A tyrosine on a helix of the target, a Streptomyces nucleotidyltransferase, lay at the centre of the site, with alanines, an aspartate and a histidine nearby. A 76-residue minibinder rested its strands across this surface. The structures and the changes in binding all came from computer prediction, and none was measured.

Target sequence: MVVDFATGHTVEVLPAWNRKGGGLLVPNTHDGGSWQHVDHRAEIAYVADSDAHTNGNTRNLIRMMKAWQKHCSVPIKSLVLELRSVTFLSTWDRSAESTTFYDWMVRDFFAELVGKANSWHTIPGTSEKKQYGDAWLSKAQSAHRRAVKACEYELANKDLDAALEWQKIFGSQYEL

Starting binder, the first parent sequence: MIELLPFISKEEFSEDVLKLVEALEKGKISFEEAKERAKEIAKKDKNISLIEYPKSFVILEDGFNPILFVRKRDNN

Folding the sequences together gives this model.
């Protein structure tokens, strides 16, 4: 796992562009295969690149969604939350804005996630497609309704009521 | 320096994406030319889309599934 990857001081080992026709794969120490190690590095780099372009918001969104996953025992894969966070923020209007817009970011992320029930992704390093399924859908719909309600409370200056809704989503990860 | 990070096996790339990968591997095209080729592939193949930044791009399949990440690195 890359430590401090998003700080710009830690980078993956790069094959030389002009060496041996630009060989671009690094052997995977886990099982010695050529592409499996690169797939894991690709996932890490994908998140880090998005995070750099979103002012750190990508990693924060992923952290919040993992808190939701844990608090509400949501049967969704962490990889799905990571991939959807990156893709969501690639087109969201305020993706690089300050934490002031995190209430809207969370609300809008859940709205988008609800629309992805029974979607597919390719498992990294393979040709296999994995269904997201819909076992998590009711919990995503509930989280979306709570986020919408929390945003409405904030607009009405009912900050305690909003905080209670956020705590129902994230548990102890949301303070006050 | 150009970093090529595939998410899937080389055999799973479409013909156009595979040719792009091979040109990058052989050092035959620049990062900027690779990005322009990726944009042309995405225009022609409705199953392919692109996330692009000044020093990186990602080719996605079916709008959501990244298949290839390419980035330009400074040699410092």
């Amino acid at each position: 796992m890359v430590v401090d990857f998003a700080t710009g001081h830690t980078v993956e080992v790069l094959p030389a562009w002009n060496r041996k026709g630009g060989g671009l794969l690094v052997p995977n120490t886990h099982d010695g295969g050529s592409w499996q190690h690169v797939d894991h590095r690709a996932e890490i780099a994908y998140v880090a690149d998005s995070d750099a372009h979103t002012n750190g918001n990508t990693r924060n969104l992923i952290r919040m969604m993992k808190a939701w996953q844990k608090h509400c025992s949501v049967p969704i894969k962490s990889l799905v939350l990571e991939l959807r966070s990156v893709t969501f923020l690639s087109t969201w209007d305020r993706s690089a804005e300050s934490t002031t817009f995190y209430d809207w970011m969370v609300r809008d992320f859940f709205a988008e996630l609800v629309g992805k029930a029974n979607s597919w992704h390719t498992i990294p390093g393979t040709s296999e497609k994995k269904q997201y399924g819909d076992a998590w859908l009711s919990k995503a719909q509930s989280a979306h309704r709570r986020a919408v309600k929390a945003c409405e409370y904030e607009l009405a200056n009912k900050d305690l009521d909003a905080a209670l809704e956020w705590q129902k989503i994230f548990g102890s990860q949301y303070e006050l | 320096m150009i970093e090529l990070l595939p998410f899937i096996s080389k055999e799973e790339f479409s013909e156009d994406v595979l040719k792009l990968v091979e040109a990058l591997e052989k050092g035959k095209i620049s990062f900027e030319e690779a990005k322009e080729r990726a944009k042309e592939i995405a225009k022609k193949d409705k199953n392919i889309s692109l996330i692009e930044y000044p020093k990186s791009f990602v080719i996605l399949e079916d709008g959501f599934n990244p298949i290839l990440f390419v980035r330009k690195r400074d040699n410092n």

Trial 1 made the swaps K10→Y/F64→W, and the binder's predicted hold on the target loosened greatly. In the parent sequence, loop residue K10 had rested against target W35, and F64, on the fourth strand, against target R84. The variant could not be placed reliably, so its contacts were unknown and neither new ring could be singled out.

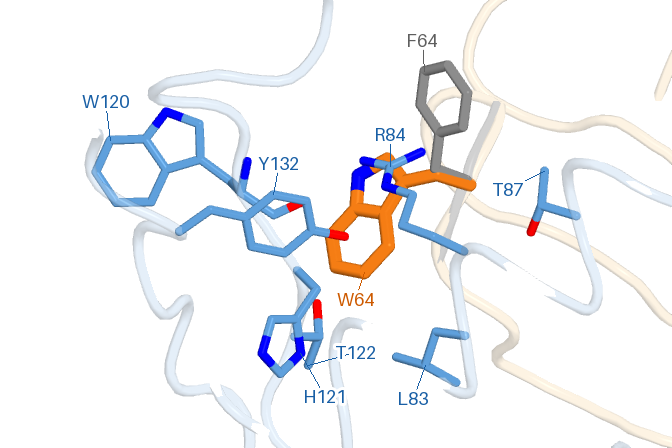
F64→W overlaid on the parent pose, with the old side chain gray, the new one orange, and target residues including R84, W120 and H121 blue. Here and below, any dashes link polar atoms that lie close in one sampled model; only those that persist from model to model count as bonds in the text.

In trial 2, K10→F/P66→M appeared to leave the modelled binder far worse at binding. The swaps replaced the lysine beside target W35 and a fourth-strand proline tucked against target Y46 and L83. No dependable pose emerged. A long, flexible methionine may have suited that spot less than a compact ring, although the loop swap could also have been responsible.

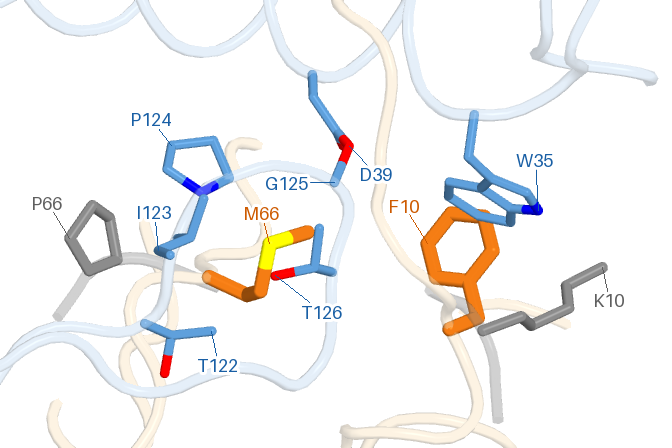
K10→F/P66→M overlaid on the parent pose, with target W35, D39 and T122 through T126.

For trial 3, G27→K/P66→G, binding was expected to be much weaker than that of the parent sequence. Binder G27 lay in a loop without lasting target contact, whereas P66→G removed the ring that met target Y46 and L83. The variant's placement was uncertain. Lost packing was a plausible cause, but so was a folding effect from replacing the loop glycine.

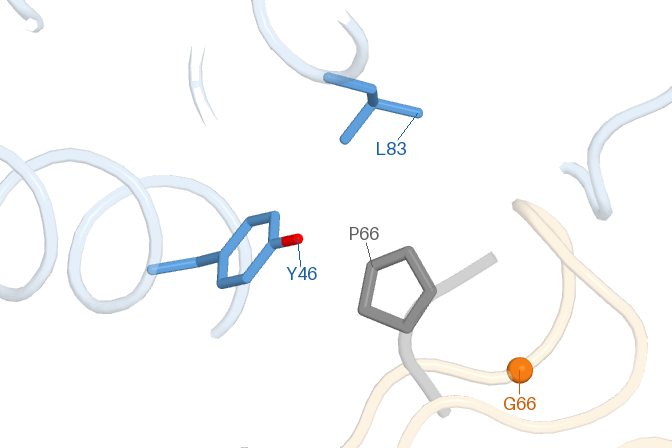
P66→G overlaid on the parent pose, with target Y46 and L83.

The predicted outcome of trial 4, L4→F/P6→A, was a greatly destabilized complex. On the binder's first strand, P6 had leaned on target W35, while L4 had no consistent partner. Alanine offered less surface and less backbone restraint than proline, which may have mattered, but there was no trustworthy pose in which to check.

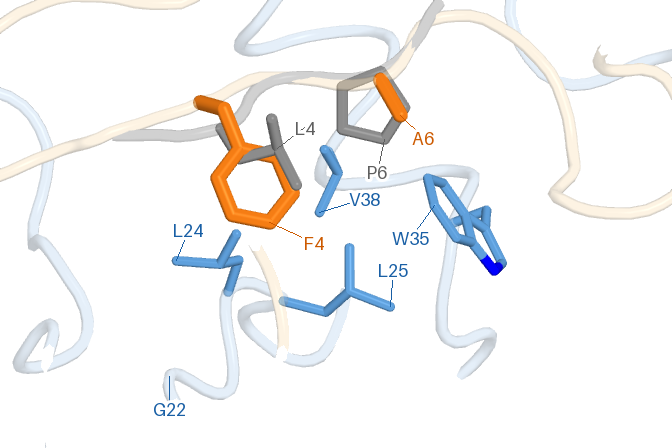
L4→F/P6→A overlaid on the parent pose, with target L24, L25, W35 and V38.

With F13→Y/K72→F in trial 5, the computed hold on the target tightened greatly. Binder F13 had only grazed target W35, and the tyrosine now packed against it from the same loop. Position 72, on the fourth strand, made no steady contact as either lysine or phenylalanine. Elsewhere, binder L60 gained contact with target T87. Closer aromatic packing may have helped, though an indirect effect of F72 could not be excluded. Both swaps entered the parent sequence.

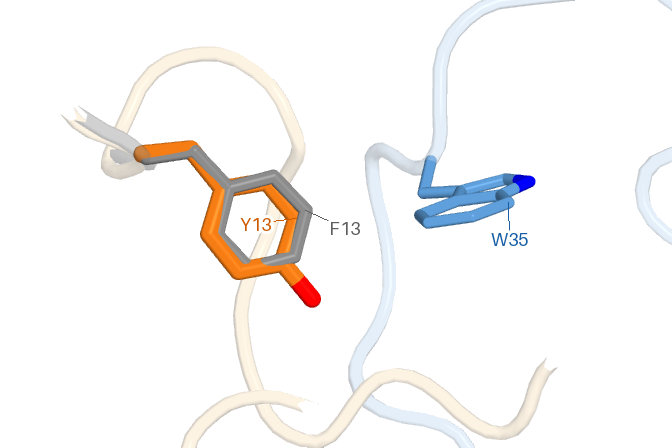
F13→Y with target W35, the old binder overlaid on the new pose.

In trial 6, F69→L appeared to make the modelled binder better at binding. The fourth-strand phenylalanine had spanned target A45, Y46 and D49, while leucine touched only A45. The binder shifted, bringing its Y53 against target D49 and S50 and its P54 against target H53. Binder I51 left target Y46, and binder L60 left target T87. The smaller hydrophobic side chain perhaps let the strands settle more comfortably on the helix. L69 was carried forward.

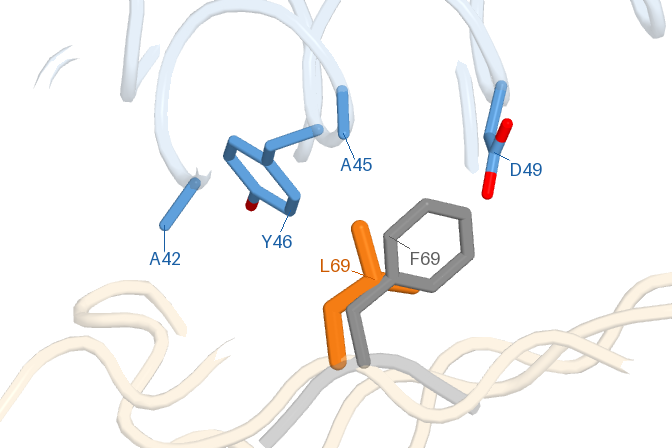
F69→L with target A42, A45, Y46 and D49.

The L5→Q variant of trial 7 was expected to bind much more weakly than the parent sequence. On the first strand, L5 had touched target A42, and glutamine reached both A42 and A45. The pose moved and added contacts, including binder F64 with target Y132, but binder Y53, P54 and R71 lost their packing on target D49, H53 and A45, respectively. A polar amide was probably a poor match for alanine methyl groups, which offer no hydrogen bonds in return for displaced water.

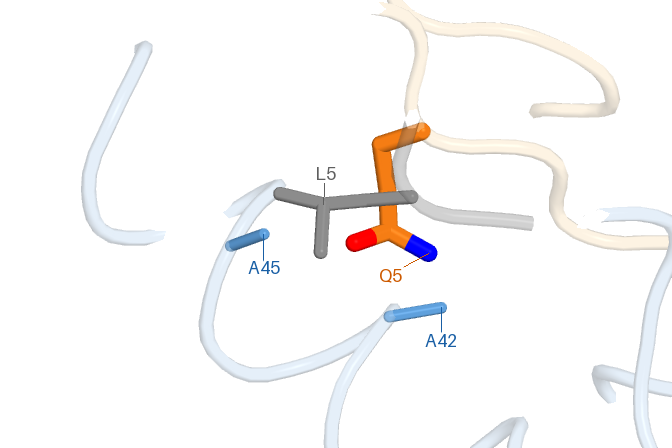
L5→Q with target A42 and A45.

Trial 8, I51→Y/Y53→Q, was predicted to destabilize the complex severely. Both positions lay on the binder's second strand, where I51 had met target S90 and Y53 had covered target D49, S50 and H53. No reliable arrangement was found for the variant. Losing the broad ring at 53 or crowding position 51 could each have accounted for the result.

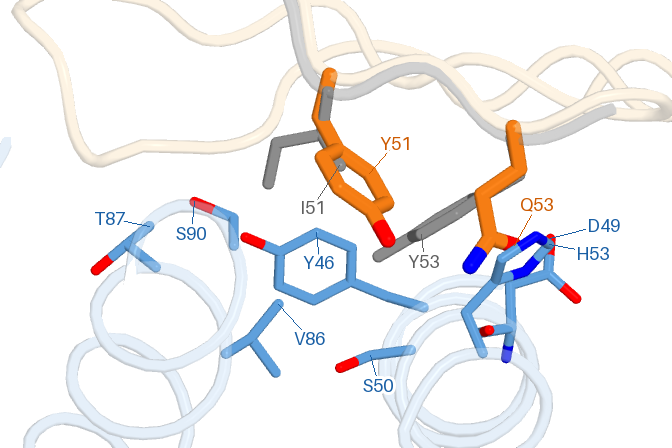
I51→Y/Y53→Q overlaid on the parent pose, with target D49, S50, H53 and S90.

With S56→T/V58→M in trial 9, the predicted grip slackened sharply. On the third strand, S56 had hydrogen-bonded to target D49, and V58 had sat against target Y46. Threonine kept a hydroxyl and methionine stayed hydrophobic, so added bulk or altered shape was the likelier problem, although the pose was too uncertain to show it.

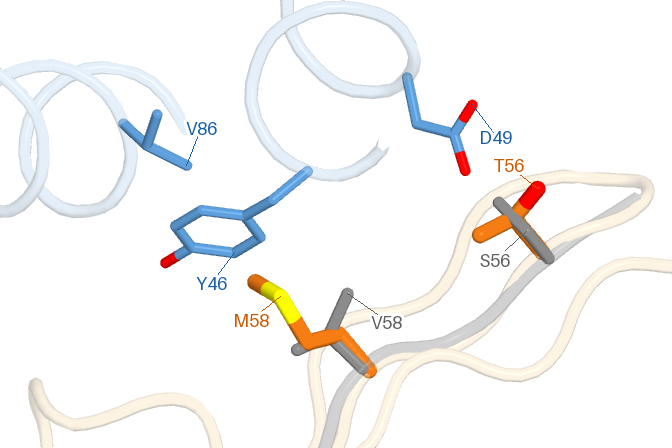
S56→T/V58→M overlaid on the parent pose, with target Y46, D49 and V86.

In trial 10, E12→Q/P54→E left the binder far worse at binding in the prediction. Both were loop positions: E12 had brushed target S127, and P54 had rested on target H53. The variant had no credible placement. Glutamate may have loosened the turn held by proline or brought unwelcome charge near target D49, but its effect was not separated from that of Q12.

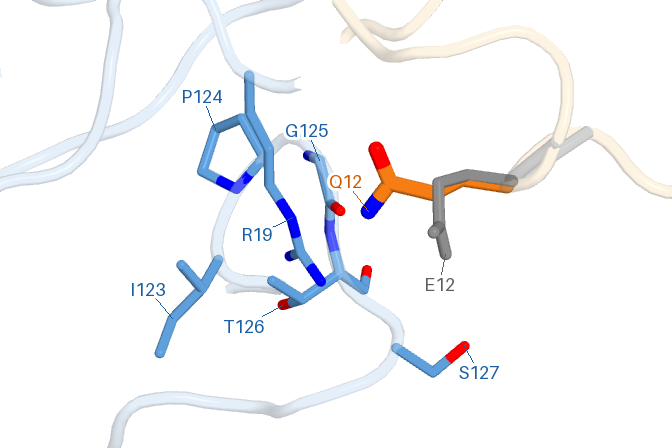
E12→Q overlaid on the parent pose, with target R19 and I123 through S127.

For F7→Y in trial 11, expected binding fell far below that of the parent sequence. Loop residue F7 had packed against target A42 and Y46. Tyrosine kept both contacts, hydrogen-bonded to the backbone of A42, and formed a main-chain hydrogen bond with target G125. As the pose shifted, binder L60 also reached target Y46, and binder F64 reached target T87. These apparent gains did not explain the decline.

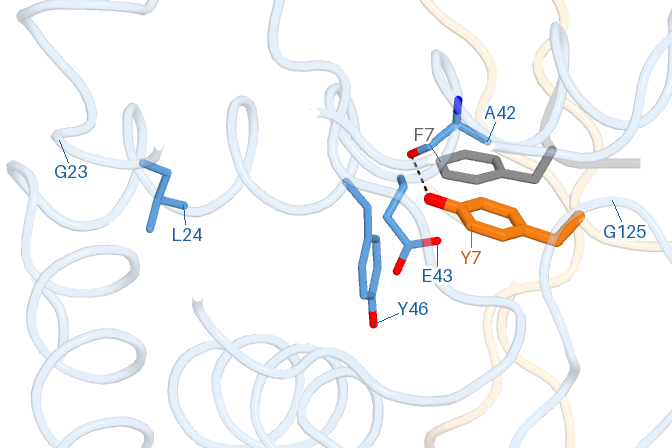
F7→Y with target A42, E43, Y46 and G125.

The computed outcome of trial 12, Y53→F/R71→Q, was a much less stable complex. Binder Y53 had lain across target D49, S50 and H53, while R71, on the fourth strand, had touched target A45 and formed a salt bridge with D49. The swaps removed a hydroxyl and a positive charge from around that aspartate. Either loss may have mattered, and the new contacts could not be assigned.

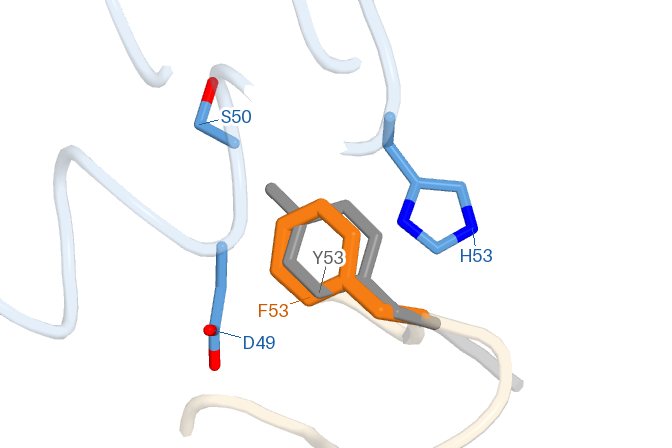
Y53→F overlaid on the parent pose, with target D49, S50 and H53.

With E12→D in trial 13, the modelled hold loosened greatly. The loop glutamate had scarcely reached target S127, whereas the shorter aspartate packed against it and made a hydrogen bond. The binder moved, its F7 gaining target E43 and its P54 losing target H53. The new bond may have come at the expense of the overall fit, but the contacts gave no clear reason for so large a drop.

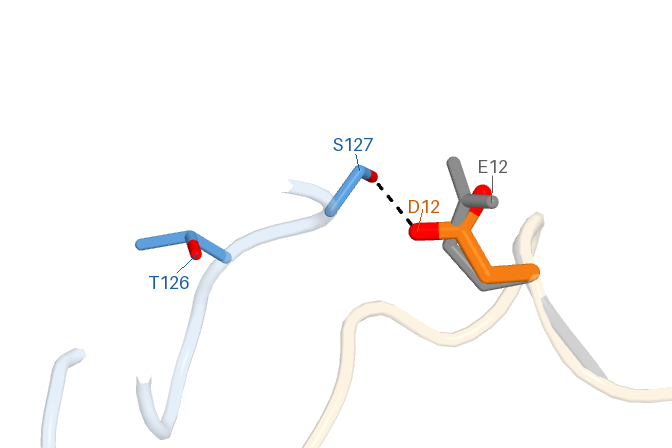
E12→D with target T126 and S127, the old binder overlaid on the new pose.

In trial 14, L69→V appeared to leave the modelled binder worse at binding. Leucine had packed against target A45, while valine only skimmed A42, A45, Y46 and D49. In the shifted pose, binder F64 gained backbone hydrogen bonds to target R84 and T87 but left H121, and binder P66 left target L83. Together with trial 6, this suggested a preferred size at position 69, with phenylalanine too bulky and valine too short.

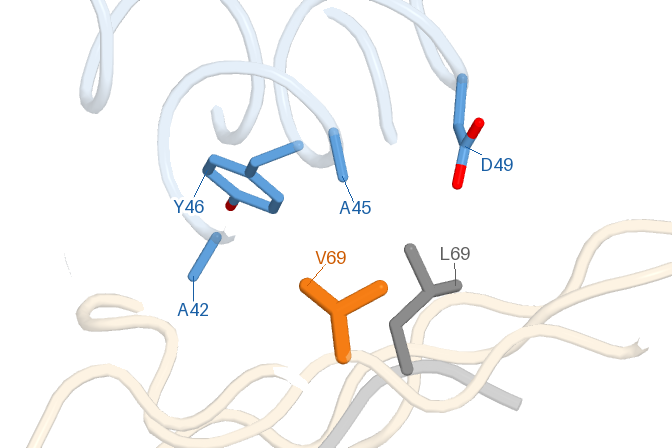
L69→V with target A42, A45, Y46 and D49.

The I8→L/R71→N variant of trial 15 was expected to bind far more weakly than the parent sequence. Loop residue I8 had no regular target partner, while R71 had supplied packing on target A45 and the salt bridge to D49, which a short, neutral asparagine could not form. The pose was unresolved. As in trial 12, suspicion fell on losing the arginine, though neither trial changed it alone.

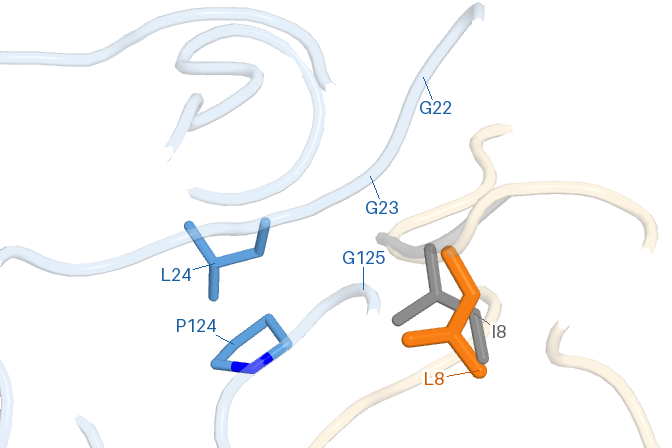
I8→L overlaid on the parent pose, with target G22, G23, L24, P124 and G125.

Trial 16, K28→E/F64→G, was predicted to stabilize the complex. Loop position 28 had no steady target contact before or after. Binder F64 had lain against target R84, W120 and H121, and glycine instead made a backbone hydrogen bond to target T87, while neighbouring G63 made one to R84. Binder F7 gained target E43 and binder I51 regained target Y46, although binder Y53 and P66 lost target S50 and L83, respectively. Removing the ring may have let the backbone approach more closely, with any contribution from E28 unresolved. Both swaps joined the parent sequence.

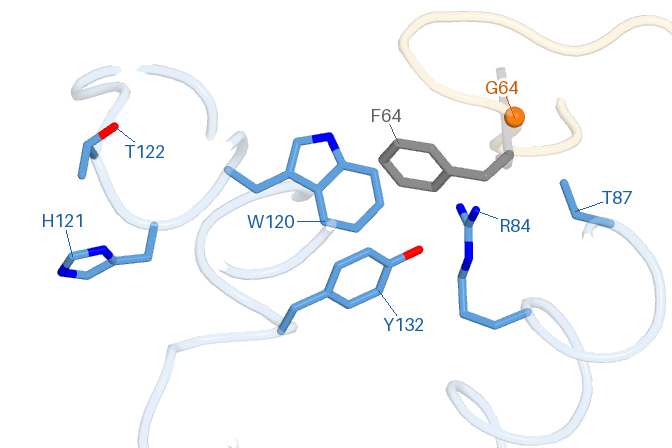
F64→G with target R84, T87, W120 and H121.

With D62→K in trial 17, the predicted hold was essentially unchanged. The loop aspartate had just grazed target K129, and lysine found no lasting partner as the pose shifted. Tolerance of a charge reversal suggested that this position contributed little. The parent sequence kept D62.

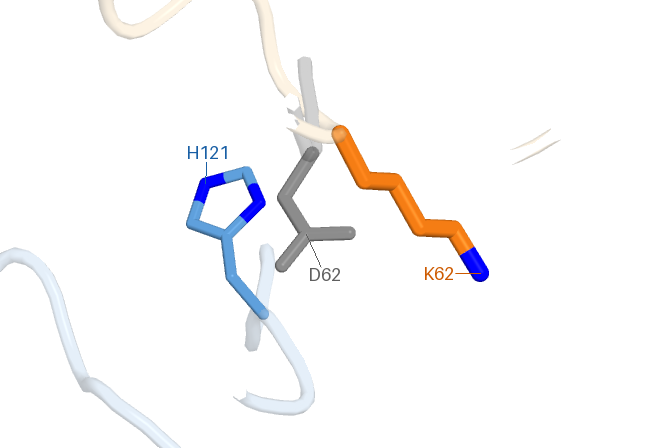
D62→K with target H121, the old binder overlaid on the new pose.

In trial 18, F7→L/F72→K appeared to make the modelled binder much worse at binding. Binder F7 had covered target A42, E43 and Y46. Leucine retained only A42 and added a main-chain hydrogen bond with target G125. The restored K72 brushed target N28, and binder N65 met target W120 in the altered pose. Losing aromatic contact with Y46 was a plausible cause, but undoing a swap from trial 5 might also have counted.

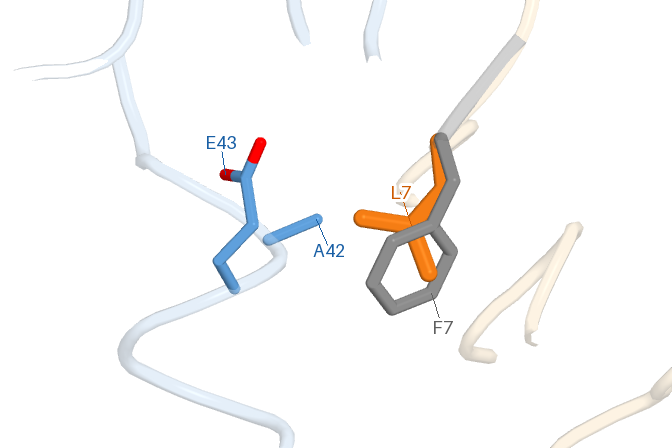
F7→L with target A42 and E43, the old binder overlaid on the new pose.

The best design was that of trial 16. It carried F13→Y/K28→E/F64→G/F69→L/K72→F, had a confidently modelled interface, and was predicted to bind far better than the starting binder.

Final sequence: MIELLPFISKEEYSEDVLKLVEALEKGEISFEEAKERAKEIAKKDKNISLIEYPKSFVILEDGGNPILLVRFRDNN

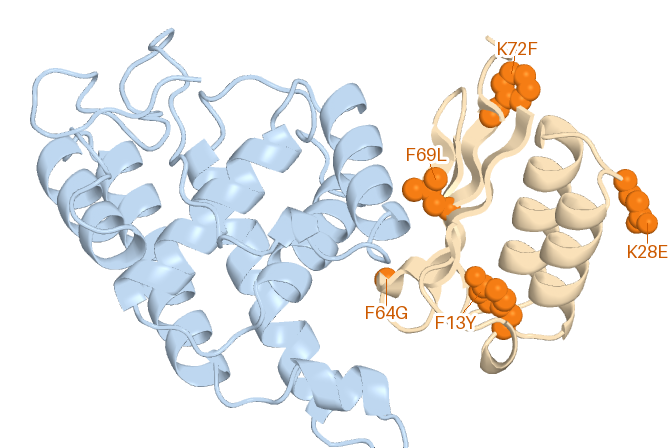
The whole final complex, with the target pale blue, the binder pale orange, and side chains that differ from the start as orange spheres.

The predictions favored a closely fitted hydrophobic surface over target A42, A45 and Y46. On the binder, single swaps supported leucine over glutamine at 5, phenylalanine over tyrosine at 7, and leucine over both phenylalanine and valine at 69. Binder I51, V58 and P66 completed the packing around target Y46. Target D49 was met by the hydroxyl of binder S56, the positive charge of R71 and the ring of Y53, which joined P54 against target H53. Support for these further positions was less direct, since it came from paired swaps.

At the edges, the favored binder had glycines at 63 and 64 making backbone hydrogen bonds to target R84 and T87, and N65 hydrogen-bonded to target Y132. It also kept Y13 and F72, which helped as a pair, and glutamate rather than aspartate at 12, despite the nearby like charge of target E128. The predictions argued against putting polar groups on the alanine patch, lengthening the compact side chains beside target Y46, or stripping target D49 of its partners. An added hydrogen bond was not reason enough to keep a swap, as those gained at binder positions 7 and 12 came with shifted poses and much weaker predicted binding.